The starting design was an antibody Fv directed at an HU family DNA-binding protein from Parabacteroides. All structures and binding outcomes described here were computed, and none was measured in an experiment.

Target sequence: MTKTELVQRIAEDTGQKATQVKRTVEALLGIVSDTLNEGSEIRFHNFGALHPWIQIERMARNPKTGVAVKIPRRVSVKFRPGTKLLKVLNK

Starting design: VH: EVQLVESGGGLVQPGGSLRLSCAASEFTFEDYYMSWVRQAPGKGLEWVSVIQLFGKARYADSVKGRFTISRDNSKNTLYLQMNSLRAEDTGVYYCAREYPYYLDYWGQGTLVTVSS VL: DIQMTQSPSSLSASVGDRVTITCQASQDIDDYVNWYQQKPGKAPKLLIFDADKLRTGVPSRFSASGSGTDFTFTISSLQPEDIATYYCHQSESEAETFGQGTRLEIK

Backbone model:
């Protein structure tokens, strides 16, 4: 399901115009991005949470040469699924 | 292994100020939230504050406006500035590392006594 | 603030007994519950996080379950080294809170 398909489905389910739903969804994604960029999490009660995740600089081996390679520190994001969501997925 | 060492506790009069420090070692300090938790003598644990990766902070209502949490990532040190101290602030103050929604390593604590 | 009510406040049991501690939240906190052990004169230690996940290195006799408002912590076969005070902790809200603790003793 793409963003465009999601927007259309929300518009149908709520009776709202697709252009209004699109603006709301785009604002949501922008706010999520800004919040994560601040080093903060976003929690959707009884669904899950998005939180910033620091991938620590580490040494690994090149699988072809066996030579140690430095993997740089980077910021990523993790989703923590909530118990209610996991129950839905595993019924 | 992760080490957290608190310091700066002591005896202070009501209305006074005190600054606690927590020296962190054996992990990448800047990658973690850091928290303060306190325990009054013979009582349970009370969450005080947390500081997030880029310095945003949250506080318990009981300390909001009086305490300020901060961090110096270049020194691997967490701070708690405590102003307008009250008798009910008396206790052992623990420094703890947060990850992501739980406190996985704790220091041994520093005692703060607020008494006339 | 979200209140966490632990039961019982103290408990005495024999080695080998099954021990159960409960924690009730004043509102739905999803699965943002953690359990800590504090031995006399020591700092607390995390045992269980995210309601039911056992921390690496913690013995398998420790377990927990729950979601929403009702949470349970269990020691399947009590050992002498389990003498401690146990705390539940919610991390769902802006202000995190602990239960008042359960003091566990061996008969």

Binder residues carry H: or L: for the heavy or light chain and are numbered sequentially along each; target residues have no prefix.

In the starting model, H:Leu53 and H:Phe54 of CDR-H2 covered Asn37 to Gly39, Pro52 and Ile54. In CDR-H1, H:Tyr33 hydrogen-bonded to Glu41 and the Gly39 backbone, while H:Glu30 and H:Asp31 paired with Arg73. H:Tyr101 of CDR-H3 lay against Glu41, Arg43 and Arg80. The light chain met Arg43, His45 and Asn46, and its aspartates formed salt bridges with Arg80 and Lys84.

## Mutant 1: CDR-H3 and CDR-L3

H:Y101F + L:E92Y was classified by prediction as affinity-enhancing. H:Phe101 kept the tyrosine's packing and added Ala49 and His51, suggesting that a ring without a hydroxyl settled better there. L:Tyr92 retained the glutamate's contacts with Arg43 and His45. Elsewhere, H:Lys56 gained a salt bridge to Glu38, and L:Asp28 lost its bridge to Lys84. Neither mutation could be credited alone, and both entered the parent, the running best on which each following mutant was built.

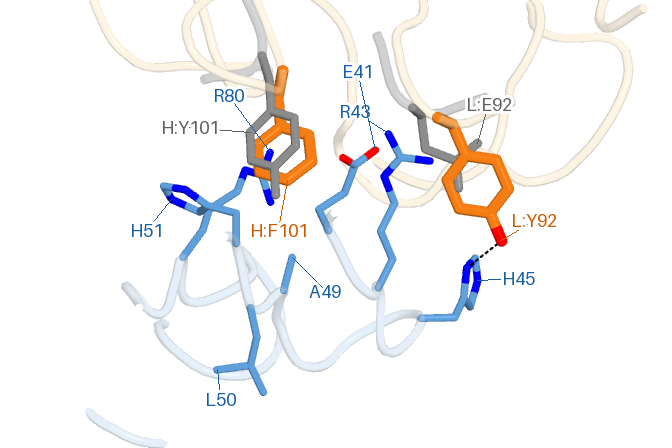
H:Y101F + L:E92Y near Glu41, Arg43, His45, Ala49, His51 and Arg80, with old side chains gray, new ones orange and target residues blue. Here and below, any dashes link polar atoms that lie close in one sampled model; the description keeps to bonds found in a majority of the models.

## Mutant 2: CDR-H1 and CDR-H2

Carrying H:Y33F + H:A57T, the binder was predicted to attach less firmly. It could not be placed reliably, so its new contacts were unknown. H:Ala57 had made no lasting contact, whereas the H:Tyr33 hydrogen bonds to Gly39 and Glu41 needed a hydroxyl that phenylalanine lacks, making that loss the likelier cause. The parent was kept.

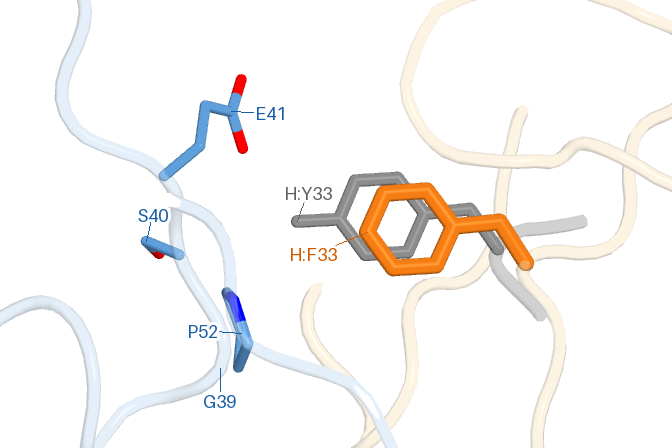
H:Y33F beside Gly39, Ser40, Glu41 and Pro52.

## Mutant 3: Threonine in CDR-H3

Modelling H:P100T suggested essentially unchanged binding. H:Pro100 had rested on His51, and threonine touched both His51 and Glu41. H:Thr28 also reached Ile56, while H:Tyr99 left His51. These shifts apparently brought no net benefit, and the proline stayed.

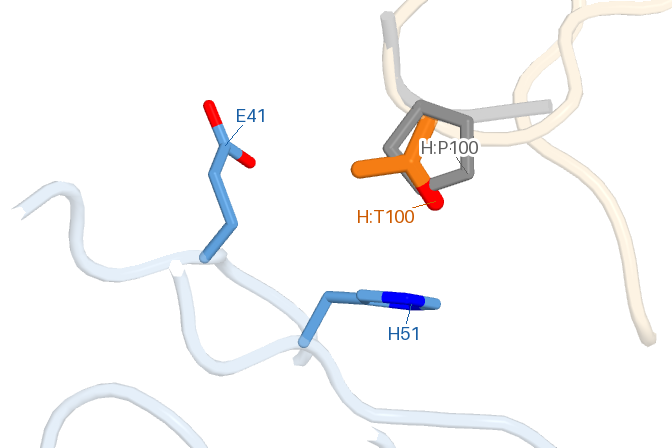
H:P100T with Glu41 and His51.

## Mutant 4: Phenylalanine in CDR-H3

For H:P100F, the computed classification was affinity-enhancing. The ring kept the His51 contact and extended to Lys78. H:Tyr33 gained packing on His51 and a hydrogen bond to the Glu41 backbone, although H:Tyr99 again left His51. A broad aromatic face can cover both a histidine ring and a lysine's aliphatic stem, which may explain why it helped where threonine had not. The mutation was carried forward.

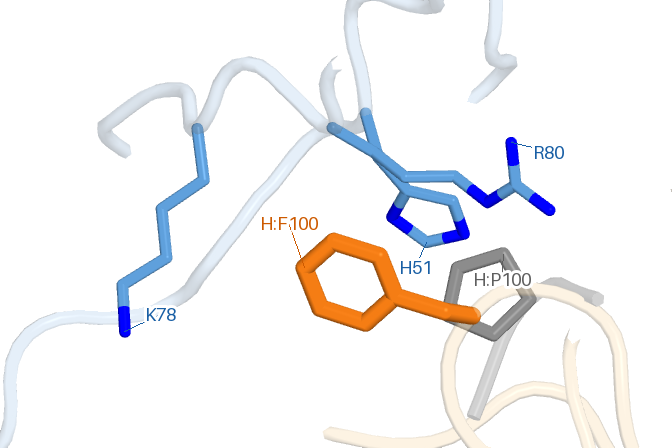
H:P100F among His51, Lys78 and Arg80.

## Mutant 5: Valine in CDR-H1

With H:F29V, the binder was expected to hold the target more firmly. Neither residue made steady contact with the target. H:Glu30 stopped packing against Arg73, and H:Arg58 no longer sat near the like-charged Arg43. Relief of that repulsion may have helped, but direct contacts did not explain the gain. H:Val29 joined the parent.

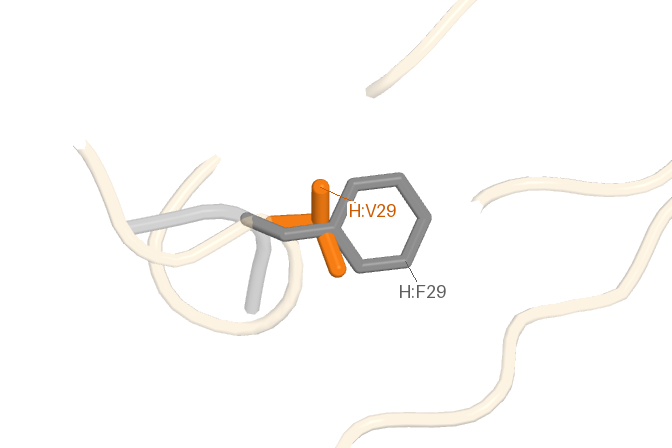
H:F29V, with no target residue near enough to draw.

## Mutant 6: CDR-L2

The calculation for L:R55Y pointed to about the same binding. Neither arginine nor tyrosine engaged the target steadily, so removing this charge probably mattered little to the interface. The mutation was set aside.

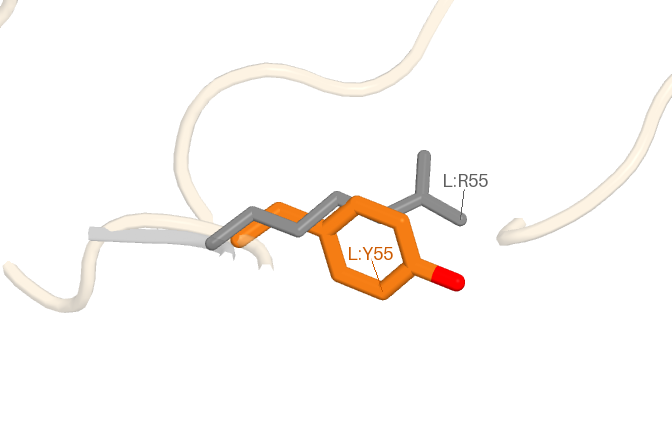
L:R55Y, with no target residue within drawing range.

## Mutant 7: Neighbours in CDR-H3

H:F100V + H:F101Q was predicted to be strongly affinity-reducing. In the current parent, H:Phe100 lay against His51, Trp53 and Lys78, with its backbone hydrogen-bonded to His51; valine kept only the His51 packing. H:Gln101 touched and hydrogen-bonded to Arg80 but gave up Glu41, Arg43, Ala49 and His51. H:Tyr33 also lost its hold on Glu41 and His51. The new polar bond apparently could not replace so much aromatic packing, and both phenylalanines stayed.

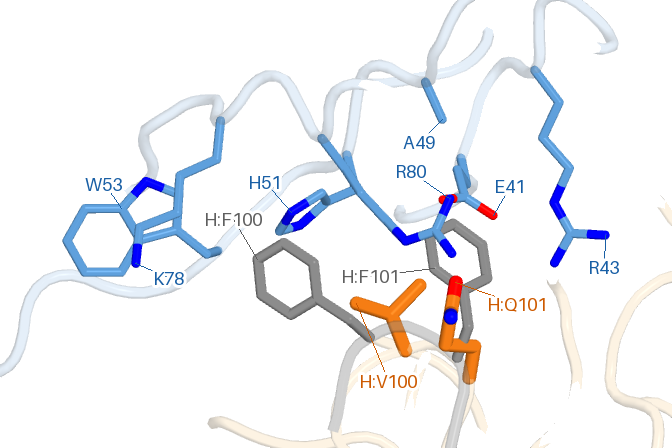
H:F100V + H:F101Q facing Glu41, Arg43, Ala49, His51, Trp53, Lys78 and Arg80.

## Mutant 8: Histidine in CDR-H3

Carrying H:Y99H, the binder was modelled as attaching with about equal firmness. H:Tyr99 had only grazed Lys78, and histidine made no persistent contact, so there seemed to be little to lose. The parent was unchanged.

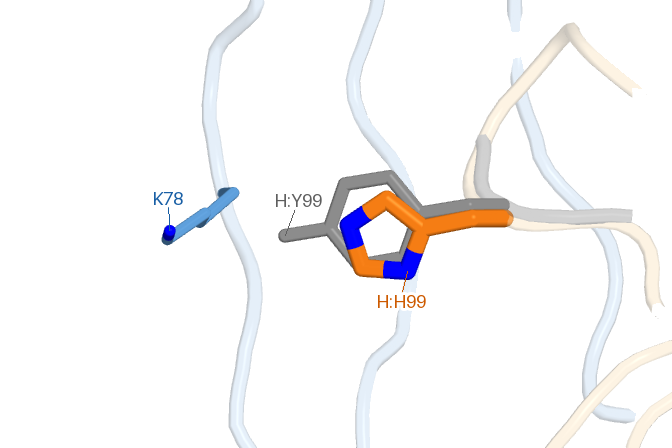
H:Y99H near Lys78.

## Mutant 9: CDR-H1 and CDR-L3

Modelling H:T28S + L:E94Y suggested better binding. Neither threonine nor serine at H:28 had a stable target contact. L:Glu94 had none either, but L:Tyr94 lay against Glu41 and hydrogen-bonded to it. H:Gln52 also gained a bond to Glu41 and L:Asp30 to His45, while H:Glu30 lost its salt bridge to Arg73. Replacing an acid with a neutral donor near Glu41 was the plausible cause, though it was never tested alone. Both mutations were adopted.

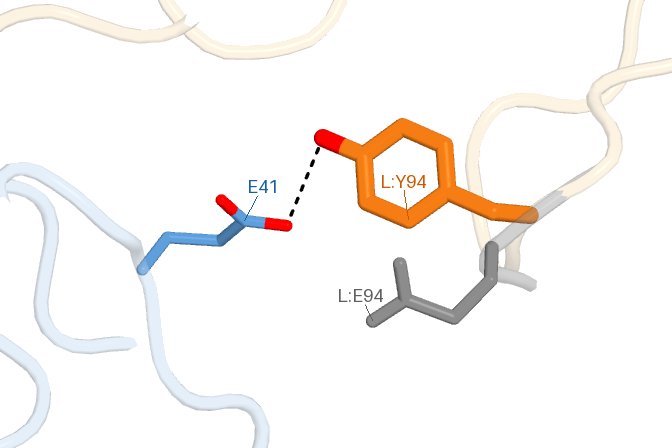
L:E94Y next to Glu41.

## Mutant 10: CDR-H2 and CDR-H3

The predicted classification of H:F54S + H:F101Y was sharply affinity-reducing. No dependable model of the complex emerged. Serine was probably too small to replace H:Phe54 across Asn37, Glu38, Gly39 and Val75, and tyrosine returned a hydroxyl to the closely packed H:101 site. Their effects could not be separated, and neither was kept.

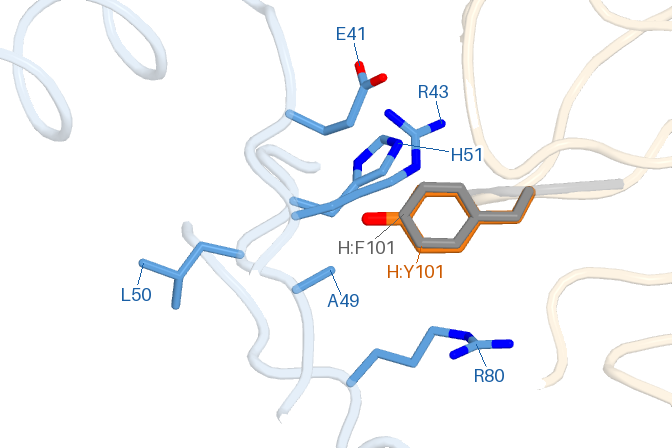
H:F101Y laid onto the parent's pose, near Glu41, Arg43, Ala49, His51 and Arg80.

## Mutant 11: CDR-H2 and CDR-L1

With H:L53Y + L:Y32N, the binder was expected to attach far less firmly. H:Tyr53 kept the leucine's packing on Gly39, Pro52 and Ile54, touched His51 and bonded to the Pro52 backbone, but the main-chain hydrogen bond with Gly39 disappeared. L:Asn32 hydrogen-bonded to Arg43 where the tyrosine had lain against both Arg43 and Arg80. H:Phe100 also lost its backbone bond to His51. Extra bulk at H:53, the missing ring at L:32, or both could have been responsible. The parent stood.

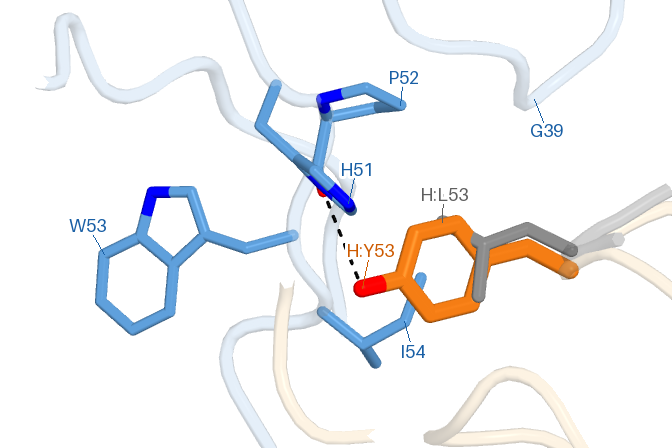
H:L53Y with Gly39, His51, Pro52, Trp53 and Ile54.

## Mutant 12: CDR-H3 and CDR-L3 revisited

The calculation for H:F101Y + L:Y92K indicated poorer binding. H:Tyr101 held Arg43, His51 and Arg80 but lost Glu41 and Ala49. L:Lys92 kept its backbone bond to Arg43 and its packing on His45, but lost the packing on Arg43 and the hydrogen bond to His45. It also put a positive charge near an arginine. The result fitted a preference for phenylalanine at H:101 without isolating it, and both mutations were dropped.

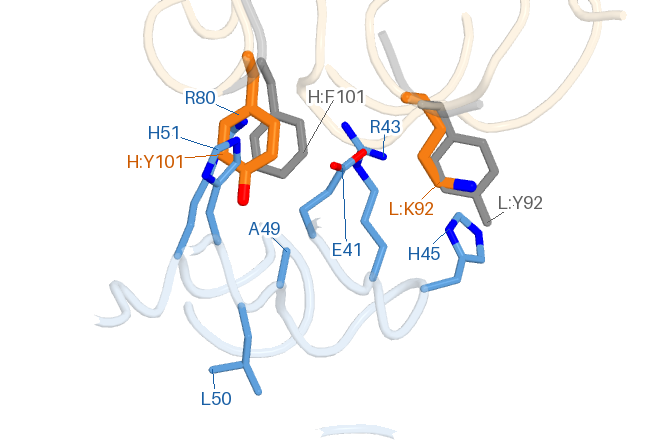
H:F101Y + L:Y92K around Glu41, Arg43, His45, Ala49, His51 and Arg80.

## Mutant 13: Arginine in CDR-H1

H:Y33R was computed to be strongly affinity-reducing. Arginine formed a salt bridge with Glu41 and both touched and hydrogen-bonded to His51, but lacked the tyrosine's bonds to the Gly39 and Glu41 backbone. H:Gln52 and L:Tyr94 lost their bonds to Glu41, and H:Leu53 its packing on Gly39. Matching the charge seemed a poor exchange for this network, so H:Tyr33 remained.

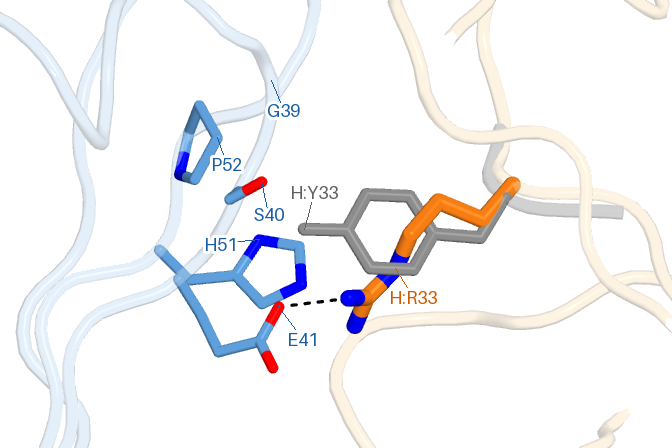
H:Y33R beside Gly39, Ser40, Glu41, His51 and Pro52.

## Mutant 14: Glutamines in CDR-H2 and CDR-L1

Carrying H:L53Q + L:D28Q, the binder was predicted to hold on much less firmly. Its placement was too uncertain to assign contacts. In the parent, L:Asp28 only leaned on His45, whereas H:Leu53 covered Gly39 and the nonpolar Pro52 and Ile54. A polar amide on that patch was the more likely, though unproven, cause. Neither mutation was retained.

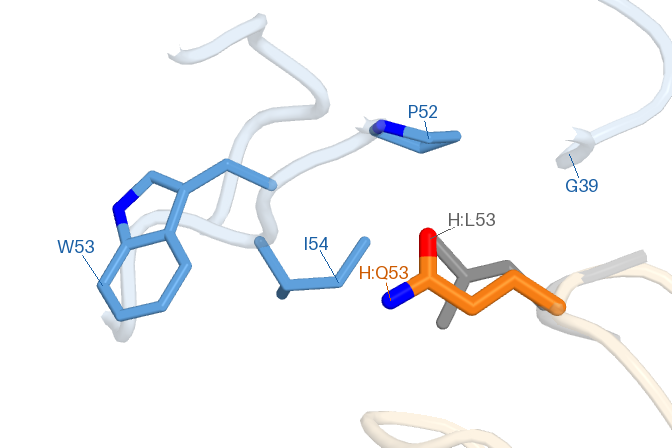
H:L53Q near Gly39, Pro52, Trp53 and Ile54.

## Mutant 15: Neighbours in CDR-L3

Modelling L:A95P + L:E96Y suggested little change in binding. Neither original residue engaged the target steadily, nor did the proline. L:Tyr96 gained a hydrogen bond to Arg43, but L:Tyr94 let go of Glu41 and H:Phe100 lost its backbone bond to His51. Gain and losses may have cancelled, and the parent was kept.

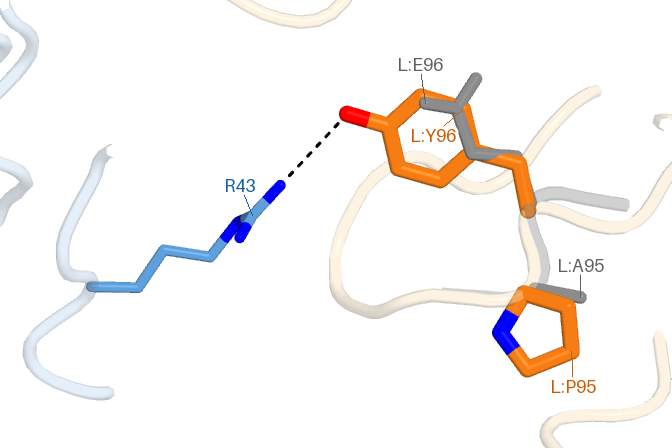
L:A95P + L:E96Y with Arg43.

## The best design and what the target favored

The best design was mutant 9, which carried H:T28S + H:F29V + H:P100F + H:Y101F + L:E92Y + L:E94Y. Its predicted binding was far better than that of the starting design, and its interface was modelled with confidence.

Final design: VH: EVQLVESGGGLVQPGGSLRLSCAASEFSVEDYYMSWVRQAPGKGLEWVSVIQLFGKARYADSVKGRFTISRDNSKNTLYLQMNSLRAEDTGVYYCAREYFFYLDYWGQGTLVTVSS VL: DIQMTQSPSSLSASVGDRVTITCQASQDIDDYVNWYQQKPGKAPKLLIFDADKLRTGVPSRFSASGSGTDFTFTISSLQPEDIATYYCHQSYSYAETFGQGTRLEIK

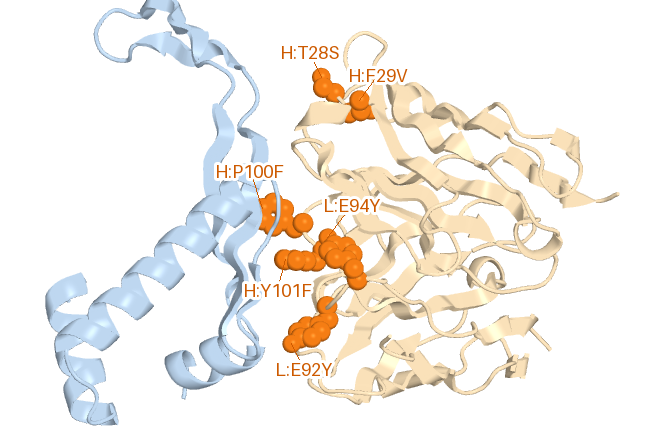
The whole final complex, with the target pale blue, the binder pale orange and side chains that differ from the start as orange spheres.

The predictions favored aromatic rings over the target's strands: phenylalanine at H:100 against His51, Trp53 and Lys78, and probably phenylalanine at H:101 among Glu41, Arg43, Ala49, His51 and Arg80. Around Gly39 to Glu41 they favored neutral hydrogen-bonding groups, above all H:Tyr33, supported by H:Gln52 and L:Tyr94. Paired mutations suggested keeping nonpolar H:Leu53 and H:Phe54, along with tyrosines at L:32 and L:92 beside Arg43. Valine was preferred to phenylalanine at H:29, apparently indirectly. Salt bridges from H:Asp31 to Arg73, H:Lys56 to Glu38, and L:Asp31 and L:Asp50 to Arg80 completed the interface, although those positions were never varied.

The predictions disfavored arginine at H:33 and mutants that swapped the packing residues for small or polar ones. A new hydrogen bond or salt bridge brought no predicted gain when it came at the expense of the central packing or the network around Glu41.